Side-chain variants of a minibinder against arginine decarboxylase proenzyme

The surface covered by the binder was a β-sheet face of an archaeal arginine decarboxylase proenzyme, together with its bordering loops. Aromatic and aliphatic side chains were interspersed there with histidines and acidic residues. All structures and outcomes described here were computed, and none was measured.

Target sequence: MLQQQESPIPRLGVGEEGVVGRHVFGEVWGVNDKLLQDDEYLKNLVIKAAEVANMHLVDVKVWRFGGGDKGGVSVIALVLESHIAIHTWPAYNYATIDVYTCGEHSRPWDAYDYIIKQLNPKTFTKTIVDRSSK

Starting binder sequence: GERRPINLDGLTPEQRRDVLDVRERHPEVNADPMAILLQFTASMDRLFDKGGFSKNGPTPEAQARINEIHARMRAAQEAAYEEFYAALAAQ

The two are predicted to dock like this:
């Protein structure tokens, strides 16, 4: 009788030691406001960023926001491992970038660096957080 | 239950379908990242309405507020994704 020996199956992002996540995030200033107003450009930007980072795209959502103000755009690429998000405030030439993944082989910093290169800001920040379980 | 191996670099078509199925059957998992992001944008909009910003950047005080708003968003995202991954692993 041949019985297949089943490998232990690690939970995606959850193991015996808990969840391991990687966040690469930051802000950009001095970005061309026409890019920050361009829904289609921003949509394609996060799609390409997911590809560069070896992330498996599930969906992309784009919407405008701004309570009493106008001109902000949010875009999120939903991926199997988590998401890539950009929020813009064109009036301030400002955007935030947030890349989250639990995938060991996903490279969230590559997505972040790609977005920075394309937006070409005057200044930016970059923070990498590697959260251990528990 | 039966395990479903997950390799994030090389998901099989079956594994990809399982992830999509969990997202469809658990709309709260799909909605939580969006709701979190909407709250984040609302908080940032209120901060911008109070001032402390220019096209050359925020004051140190405004930057500290940005960092707090961002930290809340990240913590909420991590919690939501922990629930999503638990649901996926139970399949």

The 91-residue binder laid its second helix across target Trp63, Phe65, His87 and Trp89, and its third across target Phe25, His83, Asp98 and Tyr100. Each variant was made from, and compared with, the best design so far, termed the template.

(1) The change p.Tyr85Thr replaced a third-helix tyrosine that lay against target Glu81 and Cys102 and hydrogen-bonded to the Glu81 backbone. Predicted binding of the target deteriorated, and the template was kept. The variant could not be placed reliably on the target, so its contacts were unknown. Threonine was plausibly too short to cover the surface reached by the aromatic ring.

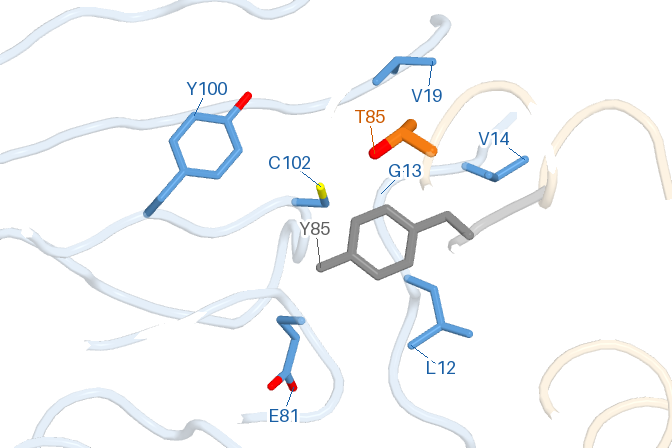
The binder change p.Tyr85Thr, with the old side chain in gray, the new one in orange and target residues, including Glu81 and Cys102, in blue. Only one of the repeated predictions is pictured each time, with dashes for its possible hydrogen bonds; the text counts only contacts that most of the models share.

(2) This variant combined p.Pro5Tyr, at a loop position without persistent target contact, and p.Tyr81Gln, in the third helix. Binder Tyr81 had touched target Ser82, His83 and Tyr100, with a hydrogen bond to His83. The pair left an equally good binder in the prediction and was not retained. In an altered binding position, binder Tyr5 formed a main-chain hydrogen bond with target Gly13, and binder Gln81 met target Cys102. A gain may have offset a loss, but neither change was tested alone.

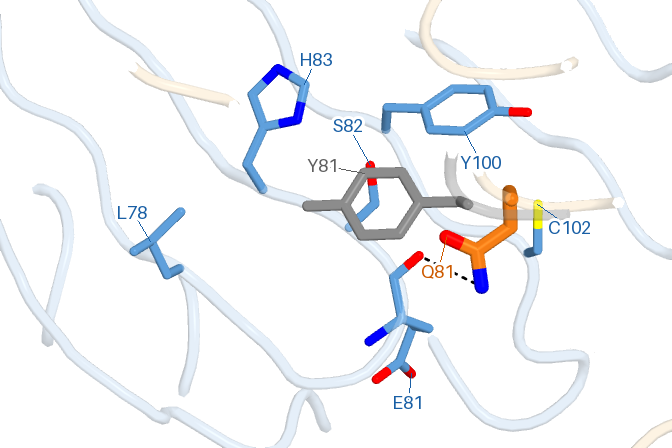
The change p.Tyr81Gln with target Ser82, His83, Tyr100 and Cys102.

(3) The change p.Leu37Glu put an acid in place of a second-helix leucine that contacted target Trp63, Ile76 and His87. Relative to the template, modelled binding improved, and this variant became the template. Binder Glu37 rested against target Ile76, Ala85 and His87 and hydrogen-bonded to His83 and His87. Its methylene groups probably preserved some nonpolar contact, while its carboxylate offered the histidines a polar partner that leucine could not.

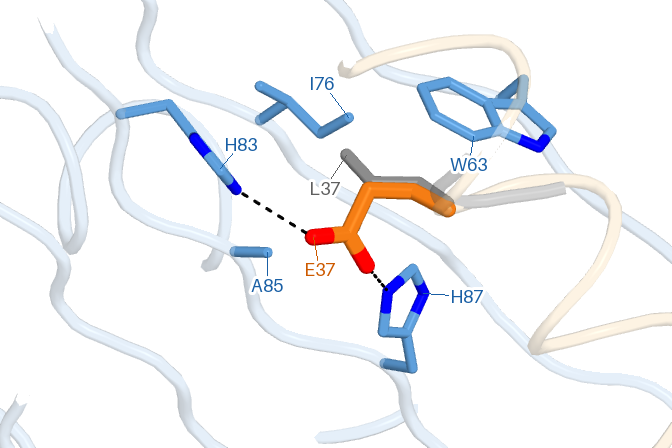
The change p.Leu37Glu with target Trp63, Ile76, His83, Ala85 and His87.

(4) One helical turn further along, p.Thr41Arg replaced a threonine touching target Phe65 and His87. Computationally, this variant bound far more favorably than the template, which it succeeded. The binder repositioned, and its Arg41 lay against target Phe65 and Trp89, hydrogen-bonding to Ser74 and to the backbone of Lys70, Val73 and Thr88. The gain likely came from longer reach, which brought the side chain to target Trp89 and to polar groups suited to a guanidinium.

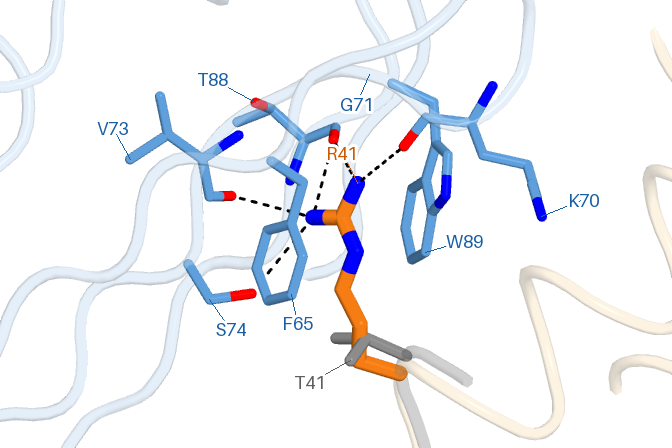
The change p.Thr41Arg with target Phe65, Lys70, Val73, Ser74, Thr88 and Trp89.

(5) The changes p.Arg41Pro and p.Tyr85Leu replaced that arginine and the tyrosine that now touched target Val19 and Cys102 while bonding to the Glu81 backbone. Predicted binding deteriorated sharply, and both were discarded. Binder Pro41 contacted target Phe65 and His87 without the arginine's hydrogen bonds, and binder Leu85 found no lasting partner. Both losses may have contributed, as may the tendency of proline to distort a helix.

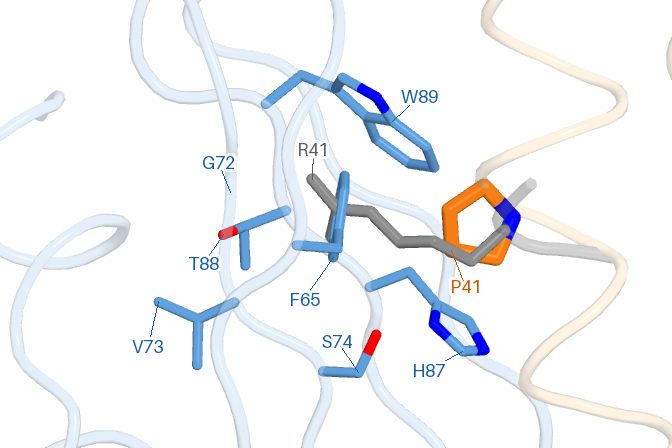
The change p.Arg41Pro with target Phe65, Ser74, His87 and Trp89.

(6) This variant paired p.Asp49Pro in the second helix with p.Glu82Ser in the third. The aspartate had formed a salt bridge with target Lys70, whereas the glutamate had no regular target contact. The changes left the binder about as good by prediction, and the template stood. Neither new residue engaged the target consistently, which suggested that the salt bridge contributed little, as is common for charge pairs exposed to water.

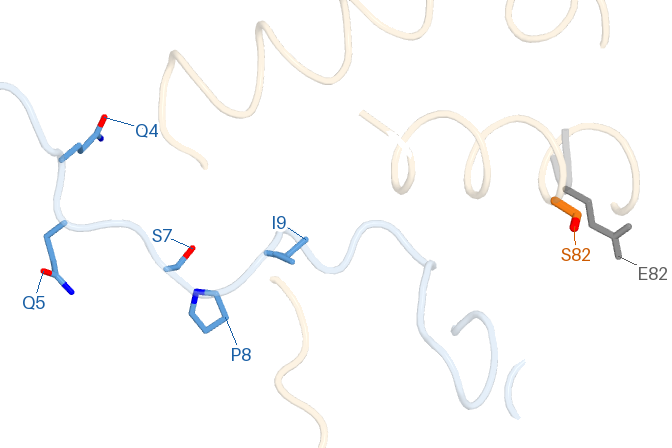
The change p.Glu82Ser with target Gln4, Gln5, Ser7, Pro8 and Ile9.

(7) The changes p.Pro5Arg and p.Arg74Glu were made together. The loop proline had grazed target Gly13 and Gly15, and the third-helix arginine had lain against target His23 and Phe25, near the like-charged Arg131. Computed binding was essentially unchanged, and neither change was carried forward. Binder Arg5 brushed target His105, while binder Glu74 formed a salt bridge with target Arg131 and kept His23 but lost Phe25. Better charge pairing may have been cancelled by poorer packing.

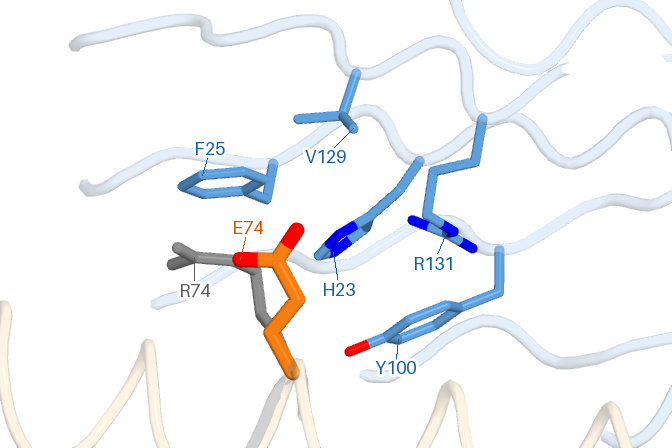
The change p.Arg74Glu with target His23, Phe25 and Arg131.

(8) The change p.Asn30Tyr enlarged a loop residue that touched target Leu78. In the computation the variant bound comparably to the template, which was kept. The tyrosine contacted target Leu78, Val79 and Glu81 and hydrogen-bonded to the backbone of Val79 and Glu81. As the binder moved, however, its Met34 left target Ile76 and Leu78, and its Phe53 left target Trp29. The local gain was apparently paid for elsewhere.

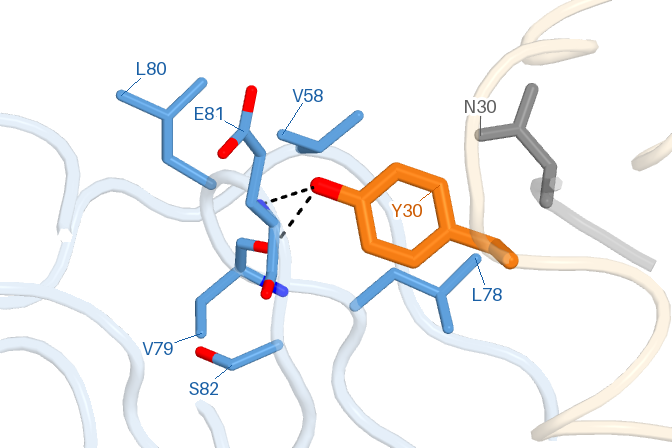
The change p.Asn30Tyr with target Leu78, Val79 and Glu81.

(9) The change p.Ile6Asn replaced a loop isoleucine in marginal contact with target Leu12. Predicted binding remained comparable, and the change was not adopted. The binder settled differently, with the asparagine only skimming target Asn54. Neither side chain seemed engaged enough for its polarity to matter.

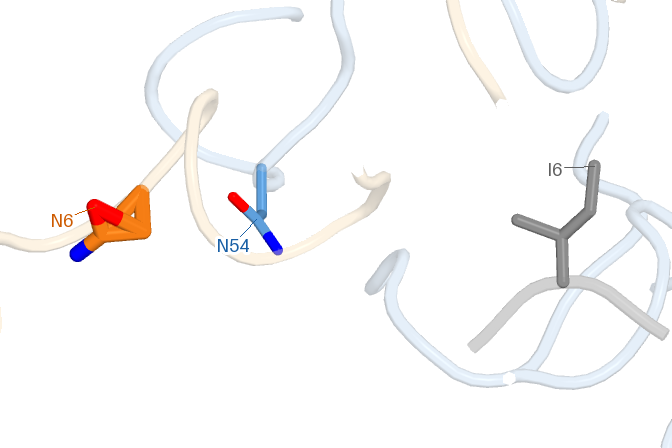
The change p.Ile6Asn with target Asn54, the old binder being superimposed on the new pose.

(10) The change p.Arg41Met substituted a flexible, uncharged side chain for the arginine that contacted target Phe65 and Trp89 and bonded to Ser74 and nearby backbone. It left a weaker predicted binder, so arginine stayed. Methionine touched target Phe65 and His87, as the original threonine had. Giving up both the hydrogen bonds and the contact with target Trp89 probably accounted for the decline.

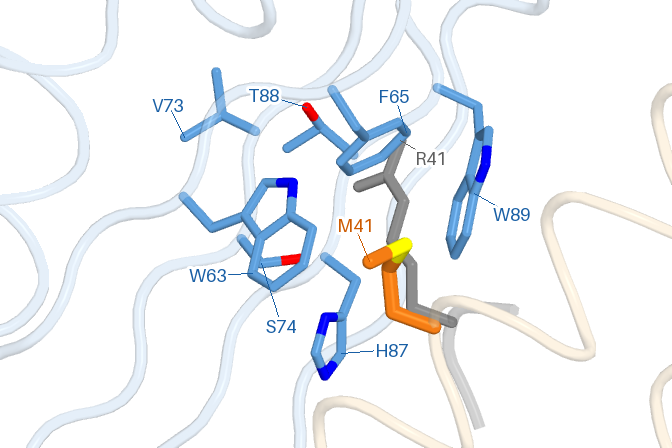
The change p.Arg41Met with target Phe65, Ser74, His87 and Trp89.

(11) The change p.Arg41Ile exchanged the same arginine, with its aromatic and polar contacts, for a β-branched residue. Relative to the template, modelled binding deteriorated, and the variant was set aside. Isoleucine also met target Phe65 and His87 without reaching Trp89, suggesting that hydrophobicity alone could not make up for the lost interactions.

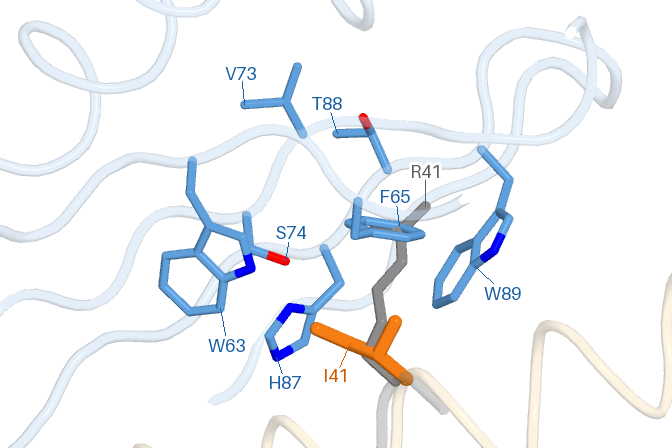
The change p.Arg41Ile with target Trp63, Phe65, His87 and Trp89.

(12) The change p.Arg41Val placed a smaller branched residue where arginine had spanned target Phe65, Ser74 and Trp89. Computationally, the variant bound less favorably than the template and was dropped. Valine was confined to target Phe65 and His87, and presumably fell short for the same reasons as methionine and isoleucine.

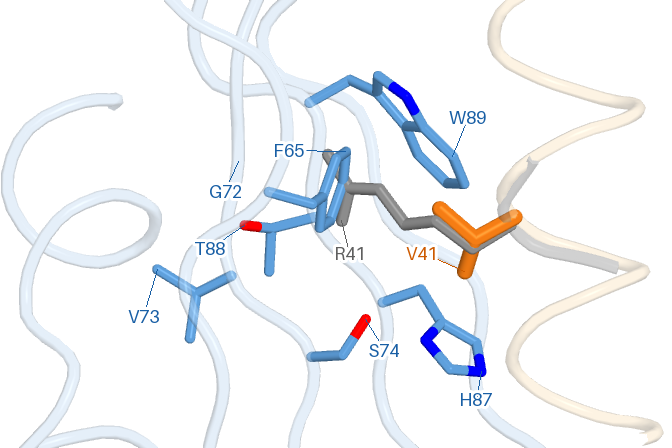
The change p.Arg41Val with target Phe65, Ser74, His87 and Trp89.

(13) The change p.Leu8Ser shortened a loop residue that lightly touched target Gly103 and His105. Predicted binding remained comparable, and the template was retained. The binder adjusted its position, and the serine made no sustained contact, so the leucine had probably added little to the interface.

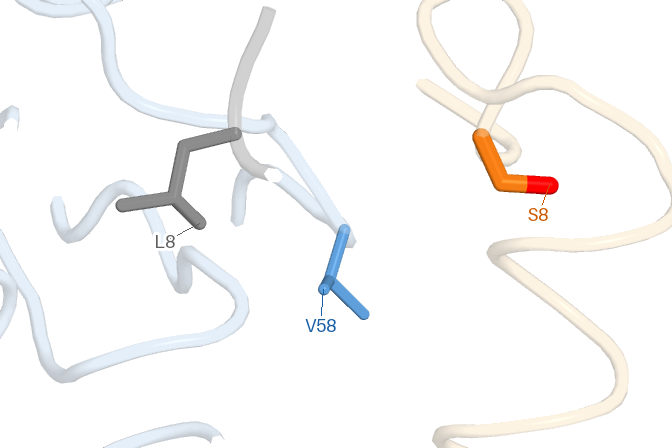
The change p.Leu8Ser with target Val58, the old binder being superimposed on the new pose.

(14) This variant combined p.Arg41Trp and p.Leu88Trp. The arginine had held its hydrogen-bond network beside target Phe65 and Trp89, and the third-helix leucine had touched target Leu12. The pair yielded a stronger predicted binder, which became the template. Binder Trp41 lay against target Phe65, His87 and Trp89, and binder Trp88 against target Ile9. The binder also moved so that its Asp18 hydrogen-bonded to target Trp63, its Val22 met target Leu78 and its His26 met target Val58. A broad indole reaching target Trp89 may have compensated for the lost hydrogen bonds, but the gain could not be assigned to either change alone.

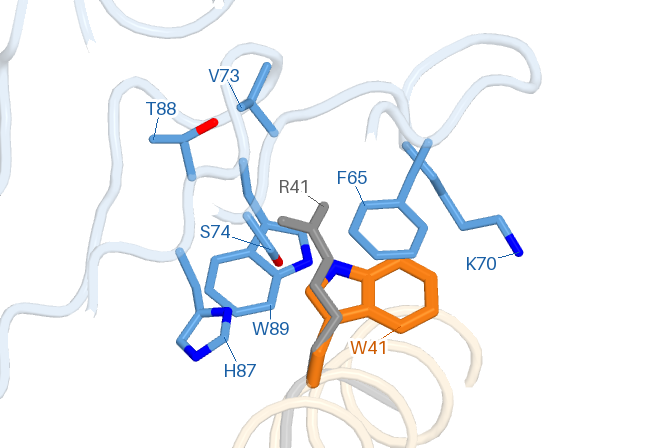
The change p.Arg41Trp with target Phe65, His87 and Trp89.

(15) The change p.Pro33Arg replaced a proline early in the second helix that contacted target His83. Relative to the new template, computed binding was about unchanged, and proline was kept. The arginine maintained that contact and hydrogen-bonded to target Ser82. Other contacts were both gained and lost, including the loss of that between binder Tyr81 and target Ser82, and the effects plausibly balanced.

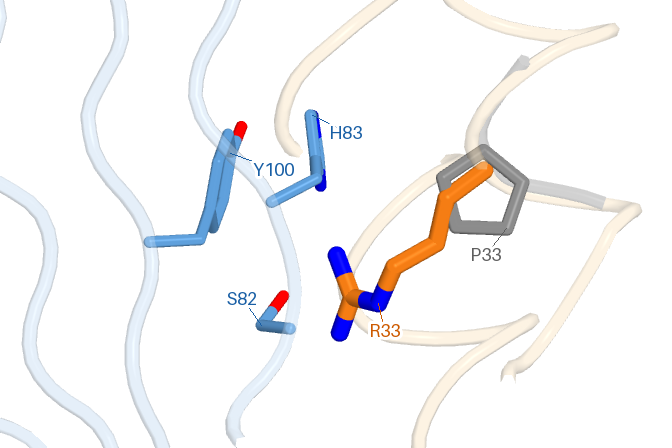
The change p.Pro33Arg with target Ser82, His83 and Tyr100.

(16) This variant carried p.Asn7Ser and p.Tyr81Trp. The loop asparagine had no stable target contact, whereas the tyrosine sat among target Ser82, His83, Tyr100 and Cys102 and hydrogen-bonded to His83. Predicted binding deteriorated greatly, and neither change was kept. Binder Ser7 remained unengaged, and binder Trp81 touched only target Ser82, to which it hydrogen-bonded. A poor fit of the larger ring was the likelier cause, although the changes were not separated.

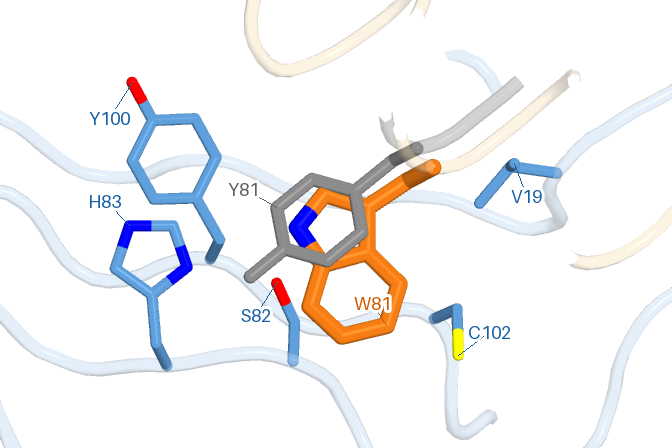
The change p.Tyr81Trp with target Ser82, His83, Tyr100 and Cys102.

The best design overall was variant 14, which differed from the start by p.Leu37Glu, p.Thr41Trp and p.Leu88Trp and was predicted to bind far better.

Final binder sequence: GERRPINLDGLTPEQRRDVLDVRERHPEVNADPMAIELQFWASMDRLFDKGGFSKNGPTPEAQARINEIHARMRAAQEAAYEEFYAAWAAQ

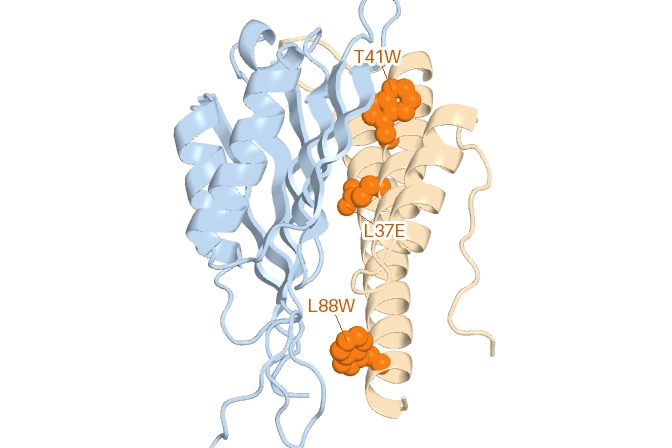
The whole final complex, with the target in pale blue, the binder in pale orange and the side chains that differ from the start as orange spheres.

The predictions favored a binder that matched the mixed chemistry of this sheet. At binder position 37, they preferred glutamate, which could hydrogen-bond to target His83 and His87, over leucine. At binder position 41, they favored a large side chain reaching both target Phe65 and Trp89: either arginine with its hydrogen bonds, or tryptophan, tested only alongside binder Trp88. Tyrosines at binder positions 81 and 85 suited the surface around target His83 and Cys102, although glutamine at 81 was tolerated in one paired variant. Binder Phe40, Met44 and Phe48 supplied further nonpolar contact but were never varied.

The predictions argued against threonine, valine, isoleucine or methionine at binder position 41, and against threonine at 85. On the evidence of paired changes only, they also disfavored proline at 41, leucine at 85 and tryptophan at 81. Changes at binder loop positions 5, 6 and 8 offered no evident advantage, nor did new polar contacts from positions 30, 33 and 74 that came at the expense of existing packing.